The starting design is a nanobody modelled against a Rap1a immunity protein domain-containing protein from the Klebsiella/Raoultella group.

Target sequence: MLKVMISILLISLPLVSRAEFYNGEELYDYGKSFKNVSKNDIKASTKSDILYSGLFLGYVAANIESFGSAGAQVYCEPNGRLQTYGDVVFMYLSQHPERRVNSAKSLVIEAMQSNYRCTEPPQWLKDEVARGKN

Starting nanobody: QVQLVESGGGLVQPGGSLRLSCAASGFTIYEAELYWVRQAPGKGPEWLSHMESLTGGTKYTDSVKGRFTISRDNAKNTLYLQMNSLKPDDTAVYYCVAQDIFRGFLNYWGQGTQVTVSS

Here is the predicted structure of the unmutated complex.
Amino acid sequence: MLKVMISILLISLPLVSRAEFYNGEELYDYGKSFKNVSKNDIKASTKSDILYSGLFLGYVAANIESFGSAGAQVYCEPNGRLQTYGDVVFMYLSQHPERRVNSAKSLVIEAMQSNYRCTEPPQWLKDEVARGKN
Amino acid sequence: QVQLVESGGGLVQPGGSLRLSCAASGFTIYEAELYWVRQAPGKGPEWLSHMESLTGGTKYTDSVKGRFTISRDNAKNTLYLQMNSLKPDDTAVYYCVAQDIFRGFLNYWGQGTQVTVSS
Repeated sequence: MLKVMISILLISLPLVSRAEFYNGEELYDYGKSFKNVSKNDIKASTKSDILYSGLFLGYVAANIESFGSAGAQVYCEPNGRLQTYGDVVFMYLSQHPERRVNSAKSLVIEAMQSNYRCTEPPQWLKDEVARGKN
Repeated sequence: QVQLVESGGGLVQPGGSLRLSCAASGFTIYEAELYWVRQAPGKGPEWLSHMESLTGGTKYTDSVKGRFTISRDNAKNTLYLQMNSLKPDDTAVYYCVAQDIFRGFLNYWGQGTQVTVSS
């Protein structure tokens, strides 16, 4: 009884990571609302399109800003505006329907990497290579 | 926990070919920036090739472009370097290097595999 309950409790420990809230198809659907609002005056846009456009741009902003603080250099962004990054992400999702099964988090970064490729090795690698000379 | 293990090095004649493997554990290579770096005797390390994380795009330094091919097998969690038309100047210890993009402050190096190109 007690040993079985302890084993059940240990097996039932929550997995560390939560599932992603969106995959690429869901993000693409919100991105369609973003494009609709971008085409039209905001006053002419439906309430649904305005809401989902905000969710789309908010998701893009949060992932780009959070990712940038991680210290990885997987793309070399210009100093652009959020709407520009929204356009980059939506265009990538539009052009790659086969990729939409992946998490939206990964696809935001994938789109940025595809559009803003770096031409040089990252500074951290250059630094580690230089230290190795000693 | 995190480990990169290179293999496939050895002695080869000039003009020959080798395929290096880098088996990764503790992270997924699909979500990592992946590099090959070499260090020749008496020289500092030299960056050779890069595979971008998510897109899988590839880059090469000029000295190996056209001769070396970086690739990955996400199912086996393994990075490869196919080295063709080997020259004596390619003699070095070869390292795979990884940075998990979602834990980008952590950089991992393998222990290296020796490649020797001589007659």

Numbering runs sequentially along each chain, not by an antibody scheme. CDR2 lies along the target helix bearing I109, E110 and Q113. CDR3 reaches target F67, V74 and W124, while CDR1 and framework residues help cover the target's P121 to K133 stretch. All structures and effects described here are model predictions, untested by experiment.

## Variant 1

Mutating E to F at position 33 and N to I at position 107 is predicted to be deleterious. The model cannot place this variant reliably. Neither hydrophobic replacement can supply the original hydrogen bonds, from binder E33 to target Q113 and binder N107 to target E128.

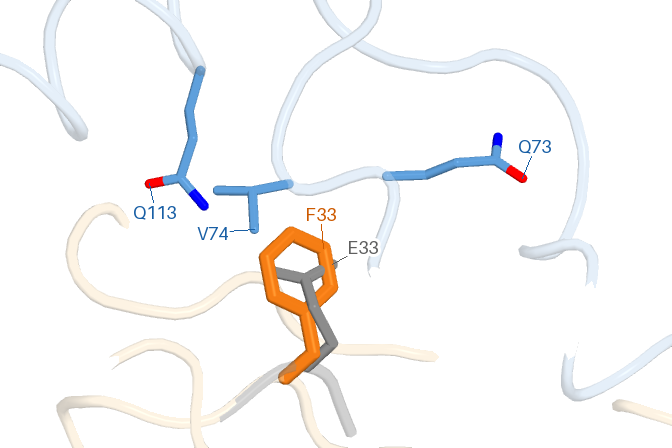
E to F at position 33 near target V74 and Q113, with the old side chain gray, the new orange and the target blue. The close-ups each come from a single predicted structure, whose polar contacts are dashed; some don't hold up in repeat predictions, and the text doesn't count them.

## Variant 2

E to T at position 33, Q to Y at 99 and I to M at 101 give a poorer predicted binder. Binder E33 and I101 normally touch target V74, and binder Q99 hydrogen-bonds to target W124. The new pose is too uncertain to show which change matters.

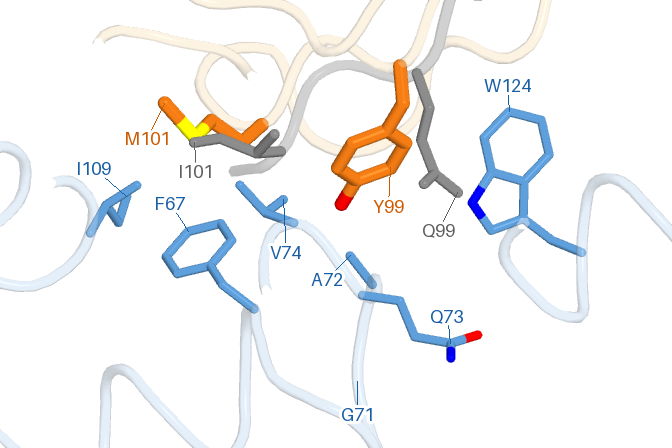
I to M at 101 and Q to Y at 99, with target F67, V74 and W124.

## Variant 3

With E to P at position 33 and L to I at 54, the design is inferior by the score. Isoleucine keeps leucine's contacts with target S106, I109 and E110. Proline only grazes target V74 and cannot hydrogen-bond to target Q113, making it the likelier cause.

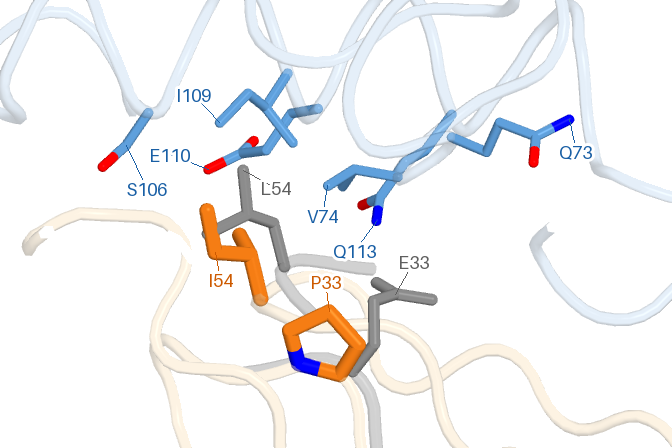
L to I at 54 and E to P at 33, with target V74, I109 and Q113.

## Variant 4

S to N at position 53 and L to F at 54 are predicted to be strongly deleterious. Binder S53 ordinarily hydrogen-bonds to target Q113. Enlarging two neighbours may crowd the helix, but no dependable pose confirms this.

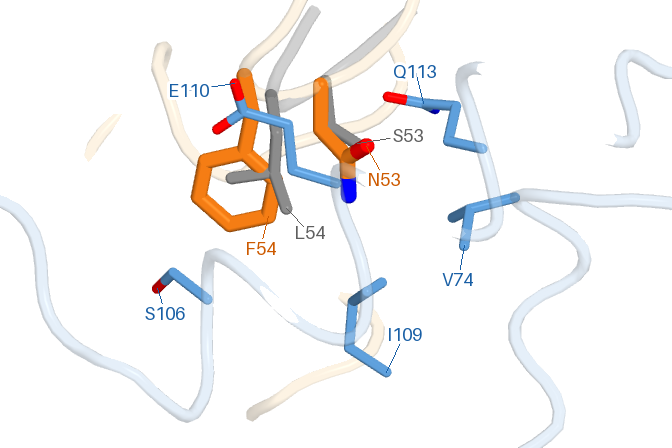
L to F at 54 and S to N at 53, overlaid on the parent's pose near target I109 and Q113.

## Variant 5

Changing Y to Q at position 35 and L to V at 54 yields a poorer predicted binder. Its placement is uncertain. Both mutations shrink packing residues, one facing target P122, W124 and L125, the other target S106, I109 and E110.

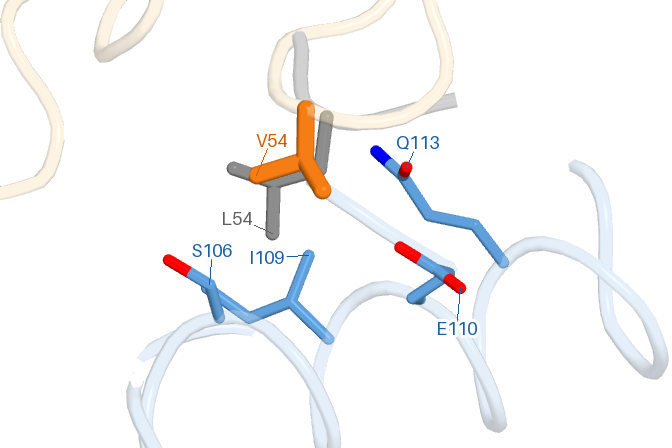
L to V at 54, with target S106, I109 and E110.

## Variant 6

F to M at position 102 with F to W at 105 is inferior by the score. Binder F102 rests against target F67 and K105, whereas binder F105 has no stable contact. Losing the ring at 102 may matter, though the binding mode is unresolved.

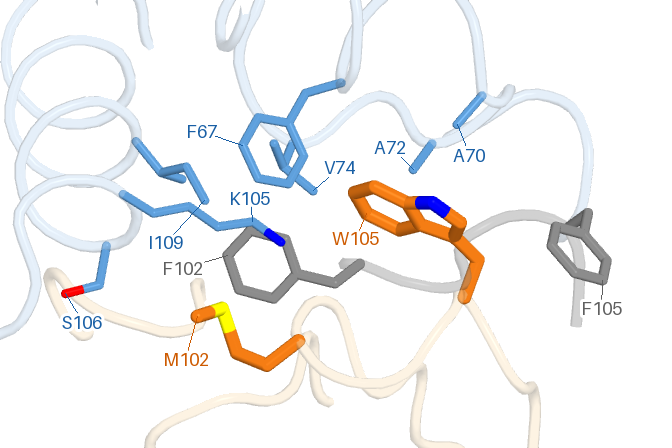
F to M at 102 and F to W at 105, with target F67, A72 and K105.

## Variant 7

The pairing of I to T at position 101 and F to M at 105 is predicted to be deleterious. Threonine offers less nonpolar surface to target V74, a possible explanation that the unreliable pose cannot establish.

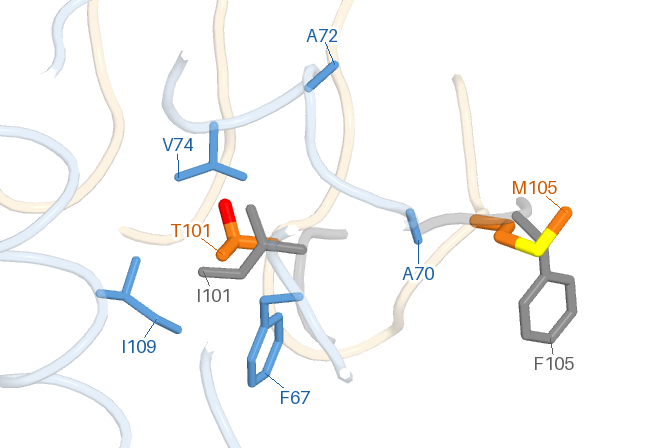
I to T at 101 and F to M at 105, with target F67 and V74.

## Variant 8

T to V at position 55 and G to L at 57 are predicted to be roughly neutral, so the parent sequence stays. Valine still touches target E110 but loses threonine's hydrogen bonds to target Q113. Leucine leans on target R117, which glycine hardly reaches, so loss and gain may cancel.

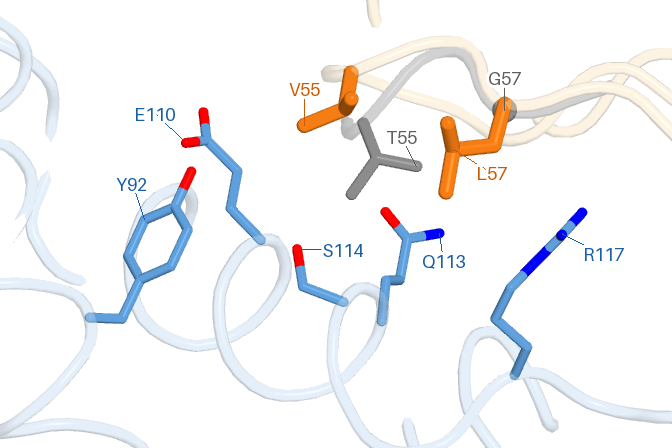
T to V at 55 and G to L at 57, with target E110, Q113 and R117.

## Variant 9

Y to R at position 30, L to T at 54 and V to T at 97 make a poorer predicted binder. Arginine replaces a hydrogen bond to target R99 with a like-charge encounter. The threonines weaken packing against target I109 and W124. Binder T54 hydrogen-bonds to target Q113, but binder S53 and T55 stop doing so.

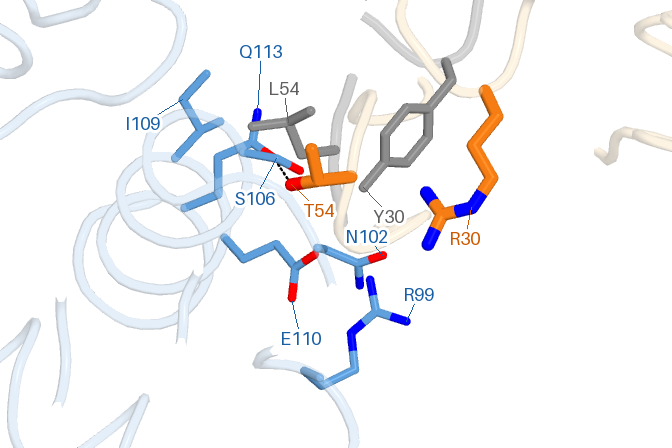
L to T at 54 and Y to R at 30, with target R99, I109 and Q113.

## Variant 10

Y to R at position 30, E to T at 52 and R to S at 103 are predicted to be beneficial, and become part of the parent sequence. Binder R30 remains near target R99 but now forms a salt bridge with target E110, plausibly offsetting the repulsion. Binder T52 gives up glutamate's salt bridge to target R117. Neither residue at binder position 103 makes lasting contact.

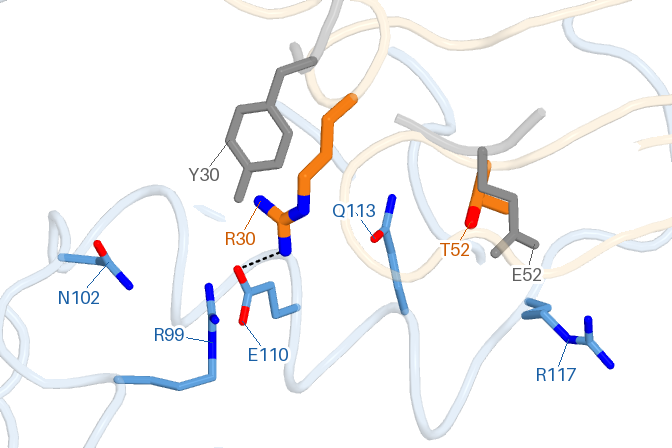
Y to R at 30 and E to T at 52, with target R99, E110 and R117.

## Variant 11

R to Y at position 30 and T to E at 52 leave the design inferior by the score. These reversions restore the bonds to target R99 and R117 but remove the bridge to target E110. Since binder S103 remains, the earlier gain depends on one or both of positions 30 and 52.

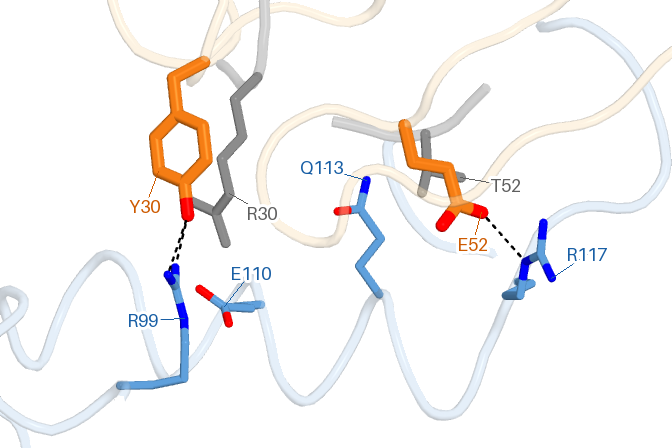
R to Y at 30 and T to E at 52, with target R99, E110 and R117.

## Variant 12

Y to R at position 35, T to S at 52 and F to V at 102 produce a much poorer predicted binder. No trustworthy pose emerges. Arginine may suit the nonpolar patch around target L125 badly, and valine may fall short of phenylalanine's partners, target F67, K105 and I109.

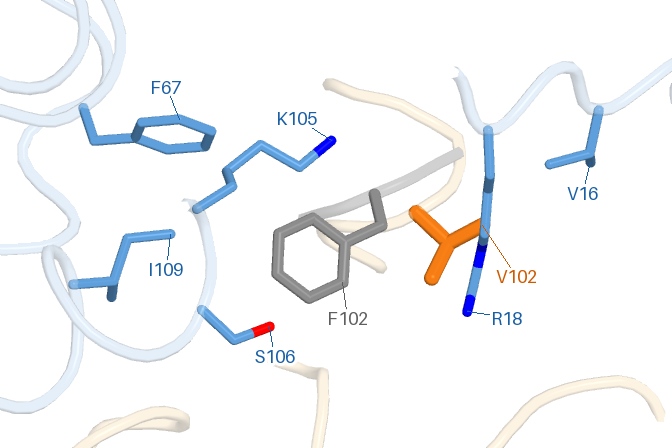
F to V at 102, overlaid on the parent's pose near target F67, K105 and I109.

## Variant 13

L to F at position 54 with K to R at 59 is predicted to be deleterious. Phenylalanine retains leucine's partners, and arginine trades packing on target T119 for contacts with target C118 and E120. Binder N107 loses its hydrogen bond to target E128, but the local contacts offer no clear explanation.

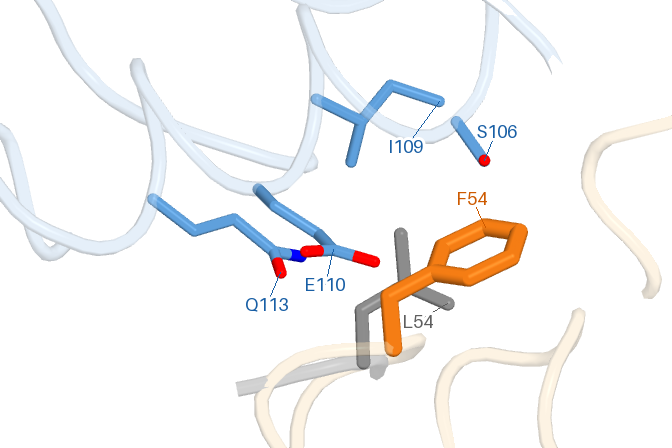
L to F at 54, with target S106, I109 and E110.

## Variant 14

Combining E to L at position 33, I to F at 101 and F to L at 102 is far inferior by the score. All three reshape the surface facing target F67 and V74, and the model finds no convincing placement. Hydrophobicity alone appears insufficient here.

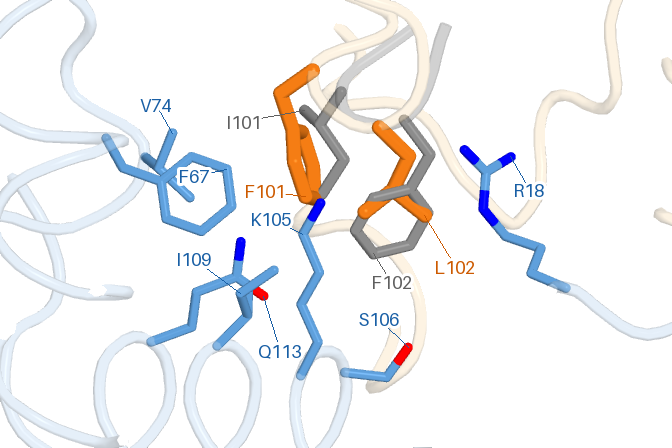
F to L at 102 and I to F at 101, with target F67, V74 and I109.

## Variant 15

Y to V at position 35 and T to S at 58 give a better predicted binder, the new parent sequence. Valine keeps only target L125 of tyrosine's partners, and position 58 loses its backbone hydrogen bond to target R117. However, binder V37 and W47 gain target V129, and binder T52 hydrogen-bonds to target Q113. The smaller side chain may let the surfaces settle differently.

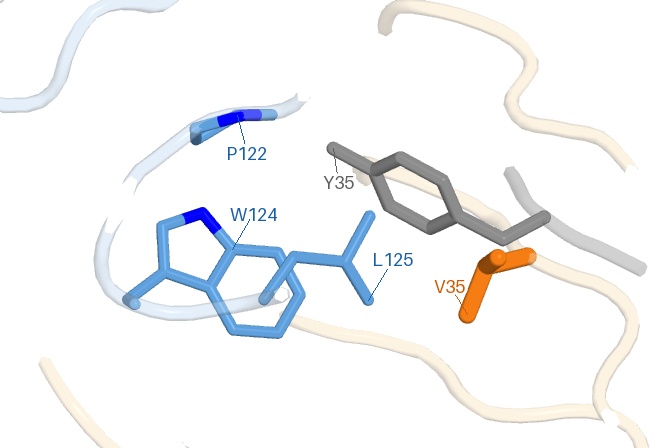
Y to V at 35, with target P122, W124 and L125.

## Variant 16

E to A at position 31 and E to D at 33 are predicted to be highly deleterious. Binder position 31 makes no regular contact either way, and aspartate touches target W124 as the parent's glutamate does. The recent gains at target V129 and Q113 disappear, suggesting an indirect shift in fit.

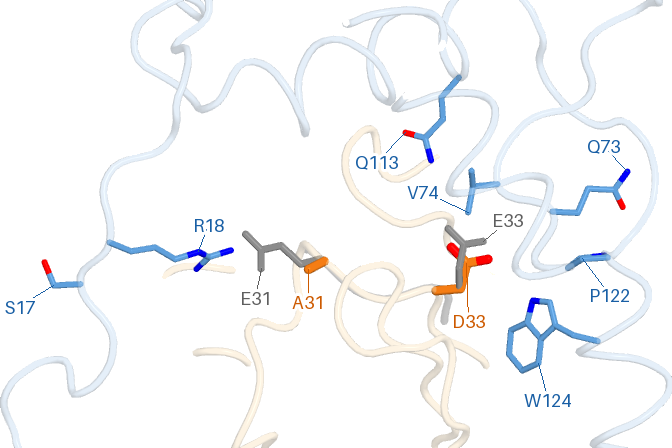
E to D at 33 and E to A at 31, with target V74, Q113 and W124.

## Variant 17

S to G at position 53 with G to R at 57 is markedly inferior by the score. Position 53 keeps its backbone hydrogen bond to target Q113, while the new arginine lies against target R117. Charge repulsion or a looser loop could be responsible, and framework packing on target V129 also goes.

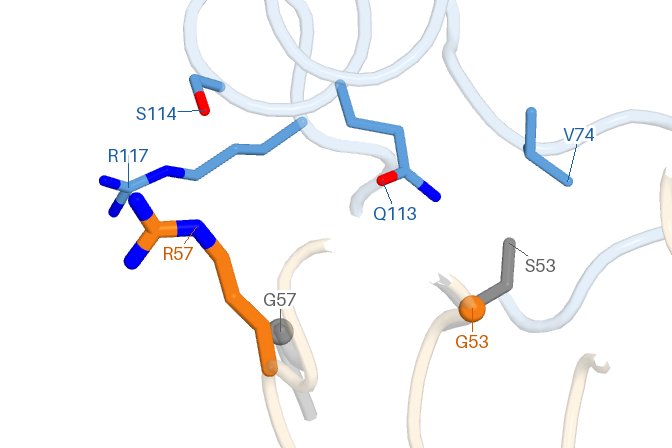
S to G at 53 and G to R at 57, with target Q113 and R117.

## Variant 18

H to I at position 50 and G to Y at 57 are predicted to be beneficial, and both are kept. Isoleucine retains target L125 and exchanges target P122 for P121, a nonpolar setting that suits it. Tyrosine covers target Q113, S114 and R117, adding surface without arginine's charge. Binder V35 and V97 gain target W124, although packing on target V129 is lost.

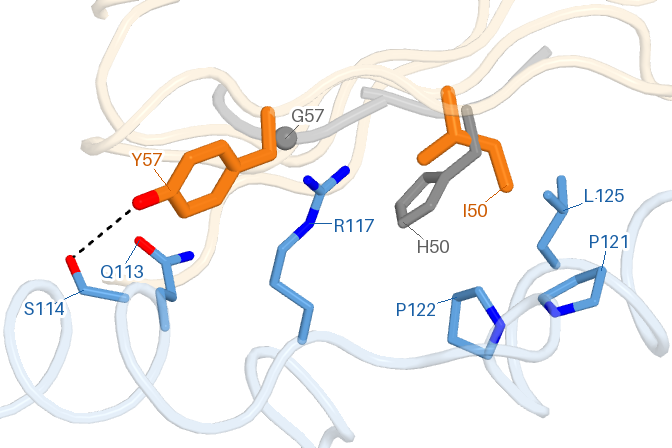
H to I at 50 and G to Y at 57, with target Q113, R117, P121 and L125.

## The resulting design

Variant 18 is the best overall, a far better predicted binder than the start, with a confidently modelled interface. It carries R30, V35, I50, T52, Y57, S58 and S103.

Final nanobody: QVQLVESGGGLVQPGGSLRLSCAASGFTIREAELVWVRQAPGKGPEWLSIMTSLTGYSKYTDSVKGRFTISRDNAKNTLYLQMNSLKPDDTAVYYCVAQDIFSGFLNYWGQGTQVTVSS

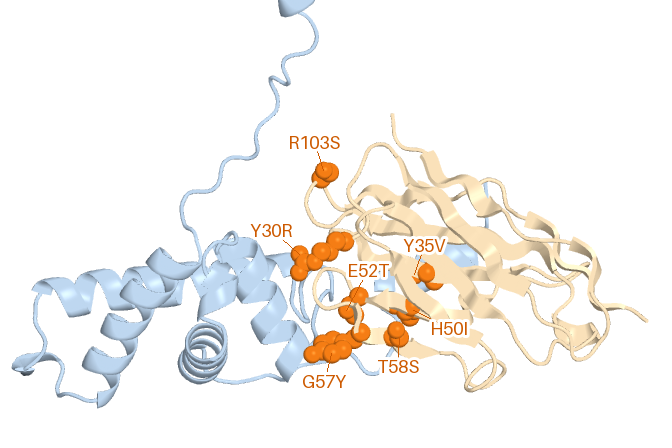
The final complex, with the target pale blue, the binder pale orange and the changed side chains as orange spheres.

Because mutations come in groups, individual preferences remain inferences. Along the target's E110 to R117 helix, the predictions favor binder R30 pairing with target E110, binder L54 packing on target I109, and small polar residues at 53 and 55 hydrogen-bonding to target Q113. An uncharged aromatic at binder position 57 suits target R117.

Against target P121, W124 and L125, they favor nonpolar binder residues V35, W47, I50 and V97, with binder Q99 hydrogen-bonding to target W124 and binder N107 and W109 to target E128. Binder I101 and F102 supply hydrophobic packing around target F67.

The predictions discourage positive charge at binder position 57 and polar or charged residues at 35. Binder E33, S53, L54, I101 and F102 are best retained, since every variant altering any of them scores below its parent.